# Side-chain swaps in a nanobody against a Rhodomicrobium DUF2147 protein

The target was a DUF2147 domain-containing protein from Rhodomicrobium.

Target sequence: MKVFHLAAVAGLLIAGPAFAQPKSAAPKPAPAAPAAPAVPSVLGEWLVEDGTAQVRVVSCADGVWGIISWTKGEPGVDSKNPDPAKQTRSVLGMPILLGMKPSADKPGRFDGEVYNAEEGDNYISHISLSSPDVLRIEGCVLGGWICGGQDWTRVNTPPQKGALTDQAVCSELPR

Starting nanobody, numbered sequentially along the chain like the target: QVQLQESGGGLVQPGGSLRLSCAASGTLFSLSLMGWYRQAPGKERELVASINRDGRTYYAESVEGRFTISRDNVKNTLYLQMNSLKPEDTAMYYCRDTIFGSWGQGTQVTVSS

Co-folded model of the target and the binder:
């Protein structure tokens, strides 16, 4: 009569602590391919030179537009506009860079008009990057012959949750 | 908020000279297209001279060769040197940022007839 009892069971007990300890690490995800370098653009959020407003520059089907996206204080209304129907509109959301188009002969420049709400006047205008974070805006007279400008600085804050897309801004833009 | 203040007007005889000054406040002056304008009684306001940040100038035909616009971007001051003054130069003179500015009070220039 042969007794084959405790030695086989003892082999199973030796495996217990070792089996409780190792946990297969999940494979780490493969590193994502490096992103292509971003090309600086006139689009985005810009602080005007005196810090009193921000302008959101968007690309729409009918051109590049800039709207007042923020004001330091109360935005007020567009009371000097030559169109009486526009004289009660808020300065907030109002377009000031109007229907800008790519320049035919100056790469990276956009040409259109700028609106001066303090006088209710439009001027021939150009925008371009003077550096990745500086937008040069010019206004011109005499058919564009003589110009003067401002430098606006890029606002690099990420978009807030619920902010309108550029397409939504273009759909609601009060032209 | 007063952005620009004109000064230096007065009464002069024909052929005389005046120097107008425009003191600016704010940070925008150095990039601006600055201009002098004038308005005679019963007439529309007209551009007399302009100067941009790079020193490029424009003069109305009626004043070319007699008037000189200049700017000091350190002092934020615009000047108009007015020589060989004529009775036709009698007007209220204004300075402004041509594109982004508004109108001030002006300074009177009177050339005696």
């Amino acid at each position: 009569m042969k007794v084959f009892h405790l030695a086989a069971v003892a082999g199973l007990l030796i495996a217990g602590p070792a089996f409780a300890q190792p946990k297969s690490a999940a494979p780490k995800p493969a590193p994502a391919a490096p992103a292509a370098p971003a090309v600086p653009s006139v689009l985005g959020e810009w602080l005007v030179e005196d810090g009193t407003a921000q302008v959101r520059v968007v690309s729409c089907a009918d051109g590049v537009w800039g709207i007042i996206s923020w004001t330091k204080g109360e935005p007020g209304v567009d009371s000097k506009n030559p169109d009486p129907a526009k004289q009660t509109r808020s300065v907030l959301g109002m377009p000031i860079l109007l229907g800008m188009k790519p320049s035919a002969d100056k790469p990276g420049r956009f040409d259109g008009e700028v609106y001066n709400a303090e006088e209710g006047d439009n001027y021939i205008s150009h925008i371009s990057l003077s550096s990745p974070d500086v937008l040069r805006i010019e206004g011109c007279v005499l058919g564009g012959w003589i110009c003067g400008g401002q430098d606006w600085t890029r606002v690099n804050t990420p978009p807030q949750k619920g902010a309108l897309t550029d397409q939504a801004v273009c759909s609601e833009l009060p032209r | 908020q007063v952005q620009l203040q004109e000064s230096g007007g007065g009464l002069v005889q024909p052929g005389g000279s005046l120097r107008l000054s425009c003191a600016a406040s704010g940070t925008l002056f150095s990039l601006s297209l600055m201009g002098w304008y004038r308005q005679a009684p019963g007439k529309e306001r007209e551009l007399v001279a302009s100067i941009n940040r790079d020193g490029r100038t424009y003069y109305a035909e009626s004043v070319e060769g007699r008037f000189t616009i200049s700017r000091d971007n350190v002092k934020n001051t615009l000047y108009l040197q007015m020589n060989s003054l004529k009775p036709e130069d009698t007007a209220m003179y204004y300075c402004r940022d041509t594109i982004f500015g508004s109108w001030g009070q002006g300074t009177q220039v009177t050339v005696s007839s």

All structures and binding outcomes were predicted by computation, and none was measured experimentally.

1. Given the swap of isoleucine 99 to leucine in CDR3, the candidate was expected to fall far short of the starting design in binding. Ile99 had packed against the target's Tyr123, Gly139 and Cys140 and made a backbone hydrogen bond to its Asn116. With leucine, the binder could not be placed reliably. The two side chains are equal in size and similarly hydrophobic, which suggested that the position of the branch mattered. The starting sequence remained the working design.

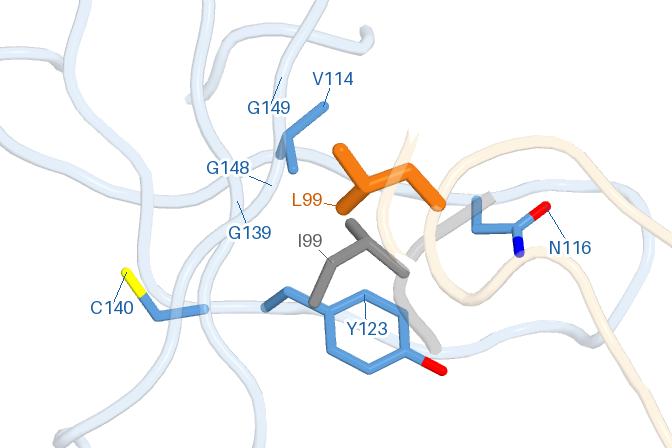
Isoleucine 99 to leucine, with the old side chain in gray, the new one in orange, and target residues including Asn116, Tyr123 and Cys140 in blue. In every panel, a dashed line is a polar contact in that particular model; the text counts only contacts that most of the models share.

2. Swapping tyrosine 58 to histidine in CDR2 was predicted to make the nanobody a looser binder than the working design. Tyr58 had rested against the target's Leu142, whereas the histidine candidate had no dependable bound position. A smaller, more polar ring may have been a poorer cover for that hydrophobic side chain. Tyrosine was retained.

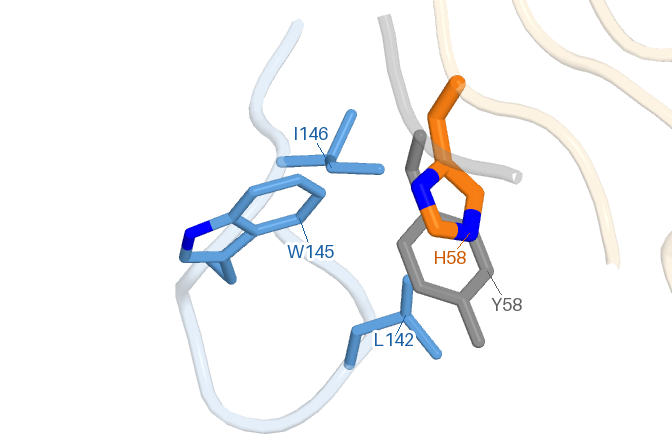
Tyrosine 58 to histidine, beside target residues Leu142, Trp145 and Ile146.

3. With threonine 98 changed to leucine in CDR3, the modelled interaction with the target benefited. Thr98 had made a backbone hydrogen bond to the target's Tyr123 and packed against its Val141. Leu98 kept the bond but did not show the packing in this model, so the contacts did not explain the gain, although a nonpolar side chain is a reasonable neighbour for valine. This candidate became the working design.

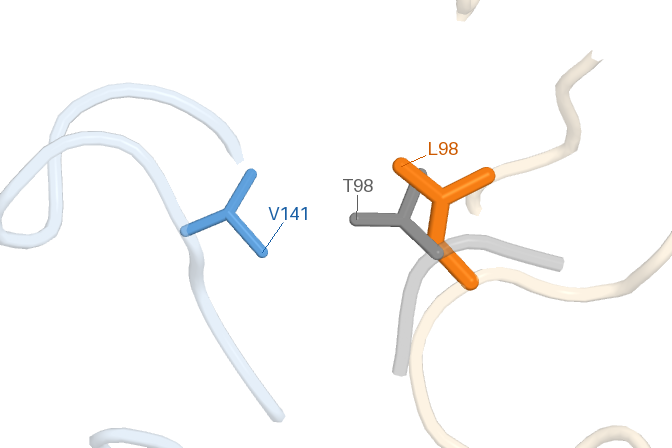
Threonine 98 to leucine, beside the target's Val141.

4. When serine 102 in CDR3 was swapped to threonine, predicted binding weakened sharply. Ser102 had lain against the target's Glu118, and no trustworthy arrangement of the complex emerged after the swap. Threonine keeps the hydroxyl but adds a methyl group close to the backbone, which may have crowded the site or altered the loop's preferred shape. The swap was dropped.

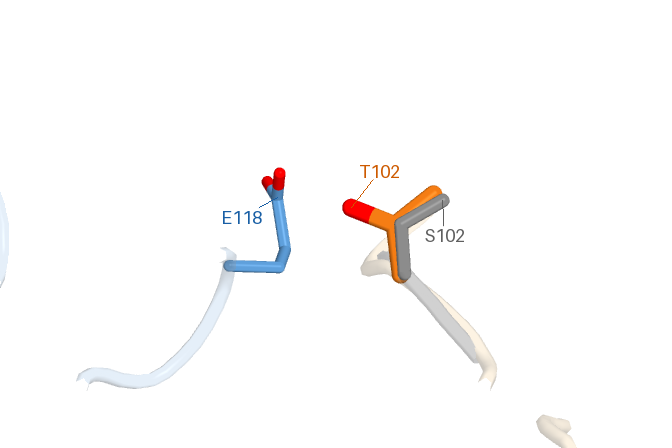
Serine 102 to threonine, overlaid on the earlier design's pose beside the target's Glu118.

5. Given leucine 31 to phenylalanine in CDR1, the candidate was expected to roughly equal the working design in binding. Leu31 had packed against the target's Arg136, Gln150 and Asp151 and shared a backbone-to-backbone hydrogen bond with its Gly149. Phe31 only grazed target residues Gly148, Gly149 and Gln150. Giving up the leucine's contacts at no evident cost suggested that its side chain contributed little. The working design kept Leu31.

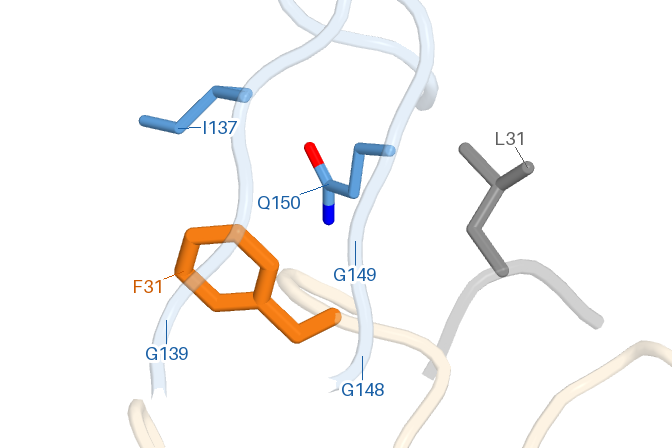
Leucine 31 to phenylalanine, with the old binder overlaid on the new pose near target residues Gly148, Gly149 and Gln150.

6. Swapping asparagine 52 to threonine in CDR2 and isoleucine 99 to methionine in CDR3 was predicted to give a much looser binder. Asn52 had packed against the target's Ile146, and Ile99 had occupied the site formed by its Tyr123, Gly139 and Cys140. The new complex was too uncertain for contacts to be assigned. The result was consistent with a need for isoleucine's shape, which flexible, unbranched methionine lacks, but the two effects could not be separated. Neither swap was kept.

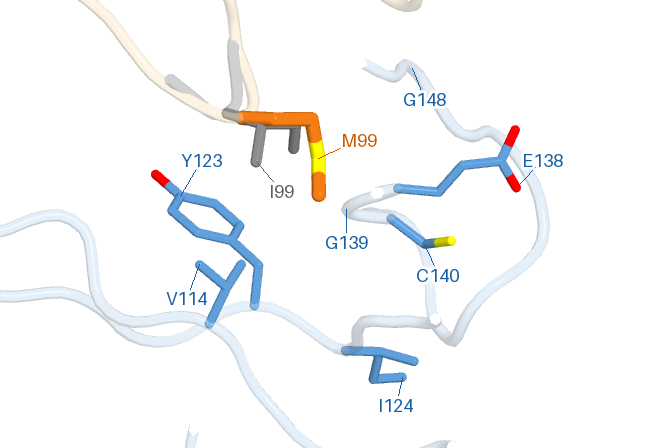
Isoleucine 99 to methionine, overlaid on the earlier design's pose among target residues including Tyr123, Gly139 and Cys140.

7. With glycine 101 changed to serine in CDR3, the computed interaction suffered greatly. Gly101 had formed a backbone hydrogen bond to the target's Asn116, while the serine candidate found no well-defined position. Glycine fits tight spaces and adopts backbone angles that other residues disfavor, and either property may have allowed that bond. The working design was unchanged.

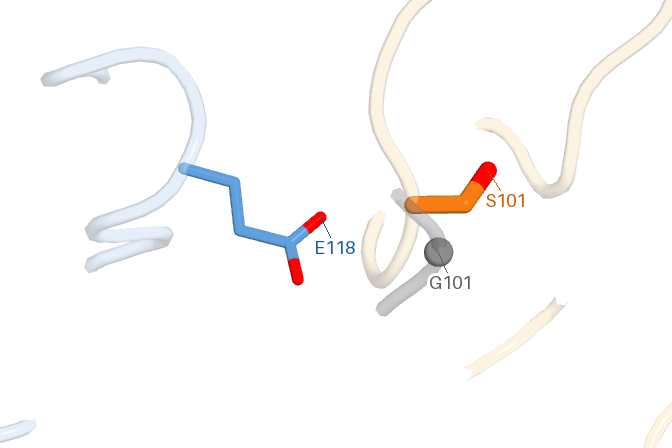
Glycine 101 to serine, beside the target's Glu118.

8. When glycine 101 was swapped to proline, binding was expected to weaken greatly. The backbone bond to the target's Asn116 could no longer be assessed, because the binder's placement was unreliable. Proline restricts the backbone and has no amide hydrogen to donate. Since serine had also fared poorly, the loss of glycine itself was the simpler explanation, and Gly101 stayed.

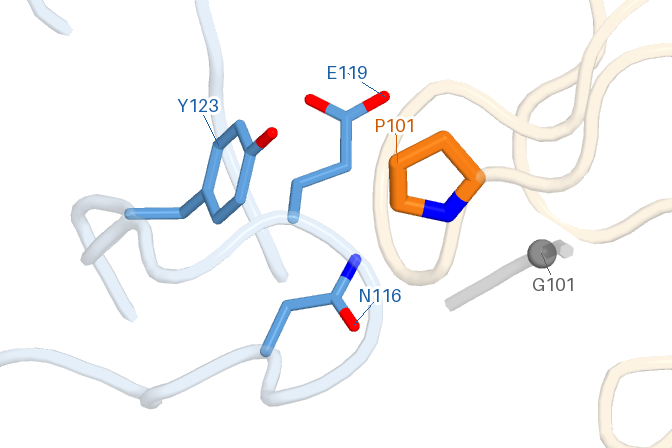
Glycine 101 to proline, with target residues Asn116, Glu119 and Tyr123.

9. Given arginine 56 to lysine in CDR2, the candidate was expected to surpass the working design in binding. Arg56 had packed against the target's Trp145 and hydrogen-bonded to that residue's backbone. Lys56 preserved these contacts and also lay against the target's Ile146. Lysine keeps the positive charge with a smaller end group, which may have let its hydrocarbon stem settle closer to this hydrophobic patch. The swap joined Leu98 in the working design.

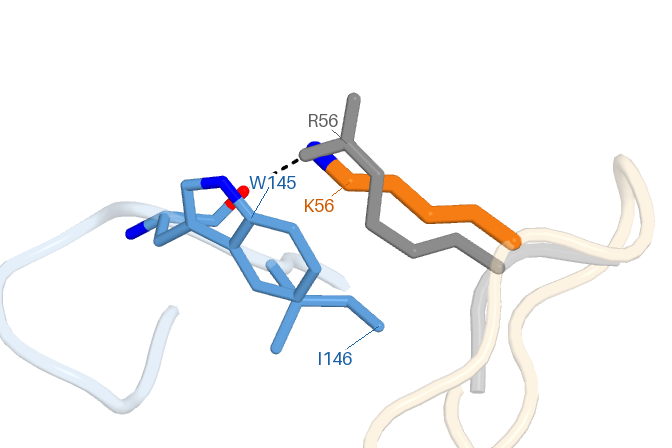
Arginine 56 to lysine, beside target residues Trp145 and Ile146.

10. Swapping leucine 31 to alanine in CDR1 and threonine 57 to isoleucine in CDR2 was predicted to make a tighter binder. Ala31 kept the backbone-to-backbone hydrogen bond with the target's Gly149 but shed leucine's packing against its Arg136, Gly149, Gln150 and Asp151. Position 57 only brushed the target's Trp145 and Ile146, both before and after. Elsewhere, binder Leu33 gained packing against target Gly148, binder Asn52 gained a hydrogen bond to the backbone of target Cys147, and binder Trp103 lost a hydrogen bond to target Glu119. Trimming a hydrophobic side chain among polar neighbours may have let the loops seat better, but neither swap could be credited alone. Both were carried forward.

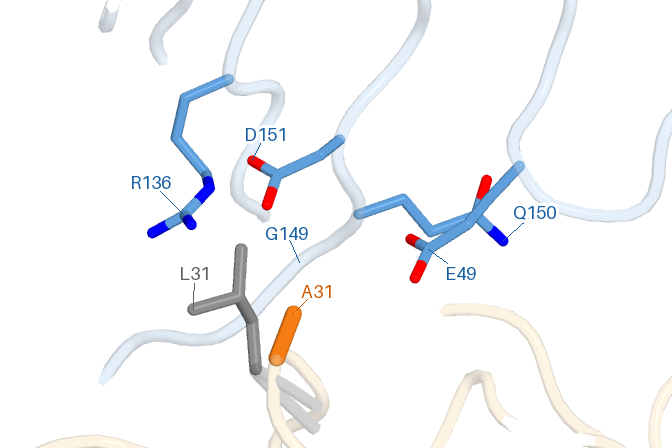
Leucine 31 to alanine, with target residues including Arg136, Gly149, Gln150 and Asp151.

11. With serine 102 changed to tyrosine, the predicted interaction suffered severely. In the working design, Ser102 now sat against the target's Glu119, whereas the tyrosine candidate yielded no credible binding geometry. Like threonine, tyrosine offers a hydroxyl on a larger side chain, so the two results pointed to limited room beside this acidic target loop. Serine was retained.

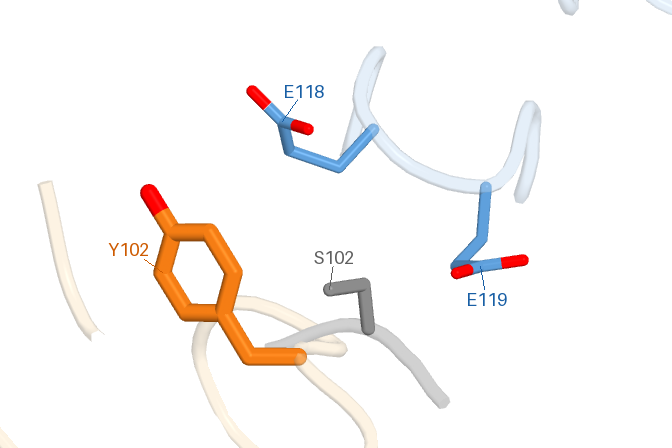
Serine 102 to tyrosine, overlaid on the earlier design's pose beside target residues Glu118 and Glu119.

12. When leucine 33 to glutamine in CDR1 and glycine 101 to histidine in CDR3 were applied together, modelled binding weakened greatly. Leu33 had covered the target's Ile146, Cys147 and Gly148, and Gly101 had made its backbone bond to the target's Asn116. Where the candidate would sit was unresolved. One swap put a polar amide at a largely nonpolar contact and the other removed a glycine that had already proved sensitive, so either might have been enough. Both were discarded.

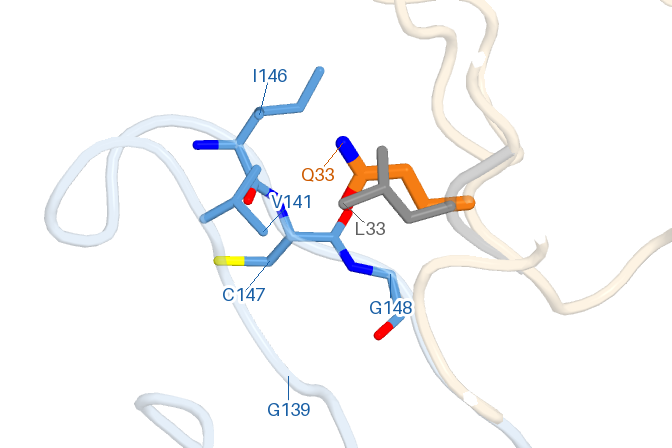
Leucine 33 to glutamine, overlaid on the earlier design's pose near target residues Ile146, Cys147 and Gly148.

13. Given serine 32 to phenylalanine in CDR1, the candidate was expected to fall short of the working design in binding. Ser32 had shared a backbone-to-backbone hydrogen bond with the target's Gly149. Phe32 instead packed against target residues Ile137, Glu138 and Gly148 through Gln150. Binder Arg53 gained salt bridges to target Glu49 and Asp151, and binder Tyr58 reached target Ile146. However, binder Ala31 lost its backbone bond with Gly149, and binder Lys56 lost its hydrogen bond and packing with target Trp145. The new contacts apparently did not make up for those displaced, and Ser32 stayed.

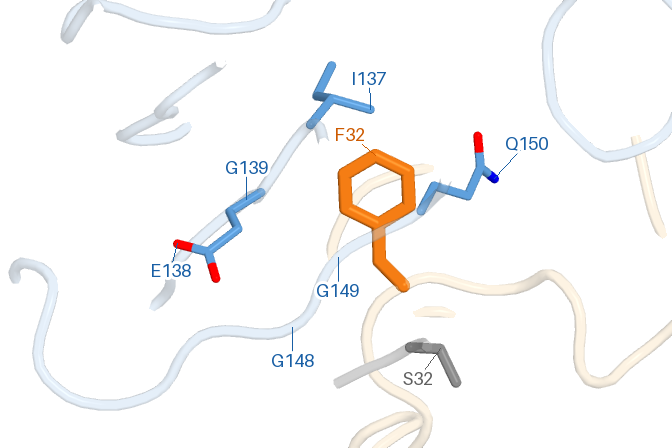
Serine 32 to phenylalanine, with target residues including Ile137, Glu138, Gly149 and Gln150.

14. Swapping leucine 33 to asparagine was predicted to make the nanobody a far looser binder. Leucine's packing against the target's Ile146, Cys147 and Gly148 gave way to a complex with no reliable orientation. Asparagine resembles leucine in outline but is polar, and burying its amide without hydrogen-bond partners is costly. This single swap supported the inference that position 33 needed a hydrophobic side chain. It was not adopted.

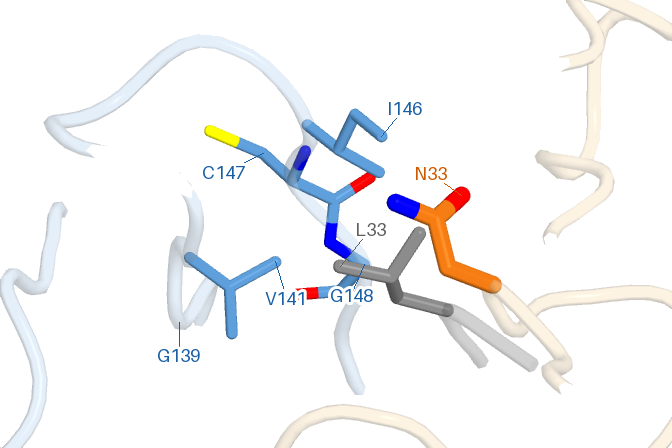
Leucine 33 to asparagine, with target residues including Val141, Ile146, Cys147 and Gly148.

15. With tyrosine 58 changed to serine and isoleucine 99 to tyrosine, the computed interaction suffered heavily. Tyr58 had covered the target's Leu142, and Ile99 had fitted against its Tyr123, Gly139 and Cys140. No firm placement was obtained for the candidate. Serine may have been too small for the first site and tyrosine too large for the second, though their shares of the loss were unknown. The working design took neither swap.

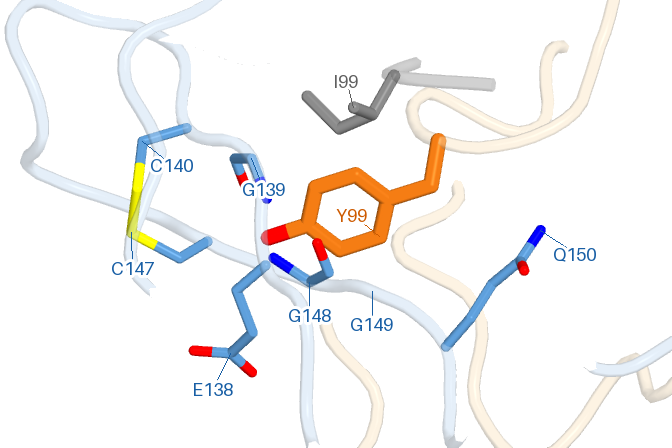
Isoleucine 99 to tyrosine, overlaid on the earlier design's pose near target residues Gly139, Cys140 and Gly148.

16. When asparagine 52 to tryptophan and glycine 101 to threonine were applied, binding was expected to weaken drastically. Asn52 had packed against the target's Ile146 and hydrogen-bonded to the backbone of its Cys147, while Gly101 had bonded to its Asn116. The candidate's model was too doubtful to show what replaced these contacts. Tryptophan may have been too bulky, but the loss of Gly101 could have explained the result by itself. Both swaps were set aside.

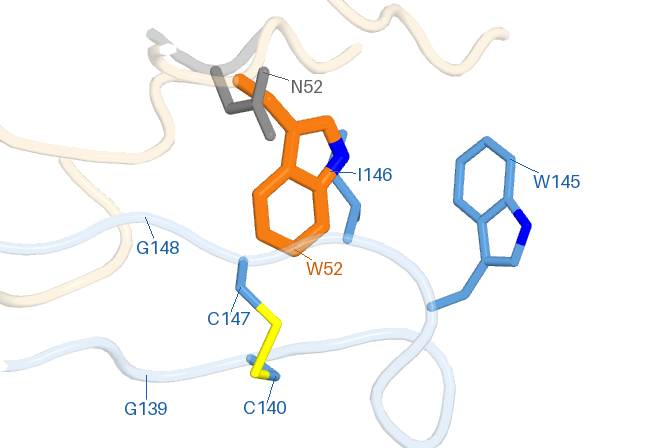
Asparagine 52 to tryptophan, overlaid on the earlier design's pose near target residues Trp145, Ile146 and Cys147.

17. Given lysine 56 to glutamine and serine 102 to aspartate, the candidate was expected to bind far less well than the working design. Gln56 kept the hydrogen bond to the backbone of the target's Trp145 and the contact with its Ile146, but no longer packed against Trp145. Whereas Ser102 had touched the target's Glu119, Asp102 lay against its Glu118, bringing like charges together. That repulsion plausibly contributed, although neither swap was tested alone. The working design was left as it stood.

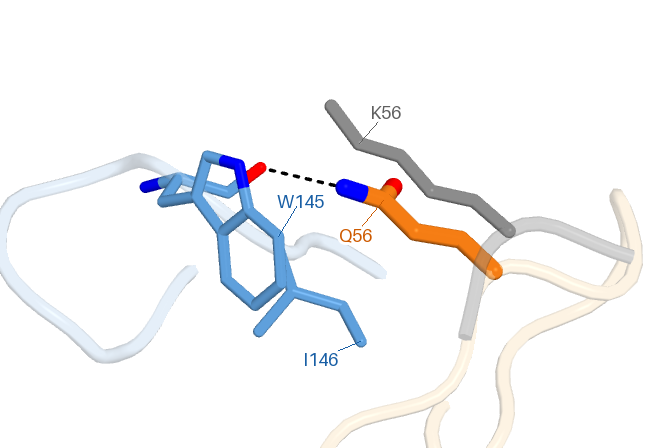
Lysine 56 to glutamine, beside target residues Trp145 and Ile146.

The best design overall was candidate 10, which carried leucine 31 to alanine, arginine 56 to lysine, threonine 57 to isoleucine and threonine 98 to leucine. It was predicted to bind far better than the starting nanobody, and its interface was modelled with confidence.

Final sequence: QVQLQESGGGLVQPGGSLRLSCAASGTLFSASLMGWYRQAPGKERELVASINRDGKIYYAESVEGRFTISRDNVKNTLYLQMNSLKPEDTAMYYCRDLIFGSWGQGTQVTVSS

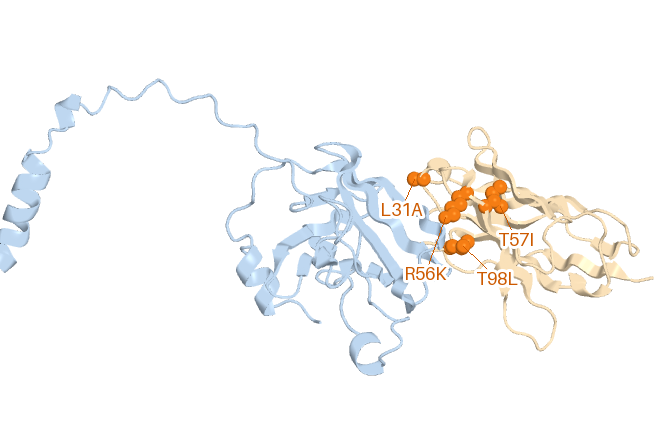
The final complex, with the target in pale blue, the binder in pale orange and the side chains that differ from the start as orange spheres.

Against this target, the predictions favored a CDR3 anchored by backbone hydrogen bonds, from binder Leu98 to target Tyr123 and from binder Ile99 and Gly101 to target Asn116. Isoleucine at 99, glycine at 101 and a small, neutral serine at 102 were preferred in every comparison. Leucine was favored over threonine at 98 and did pack against the target's Val141 in the final model. Binder Arg96, Phe100 and framework Trp103 also contacted the target but were never varied.

Along the target's stretch from Leu142 to Gly149, the predictions favored hydrophobic cover combined with hydrogen bonds to the backbone. On the binder, that meant leucine at 33, tyrosine at 58 and lysine at 56, with compact residues at 31 and 32 pairing with the target's Gly149. Support for binder Ala31, Asn52 and Ile57 was less direct, since it came from paired swaps. The predictions argued against a polar residue at 33, a bulky ring at 32, a smaller residue at 58, a reshaped side chain at 99, any replacement for glycine at 101, and added bulk or probably negative charge at 102, beside the target's Glu118 and Glu119.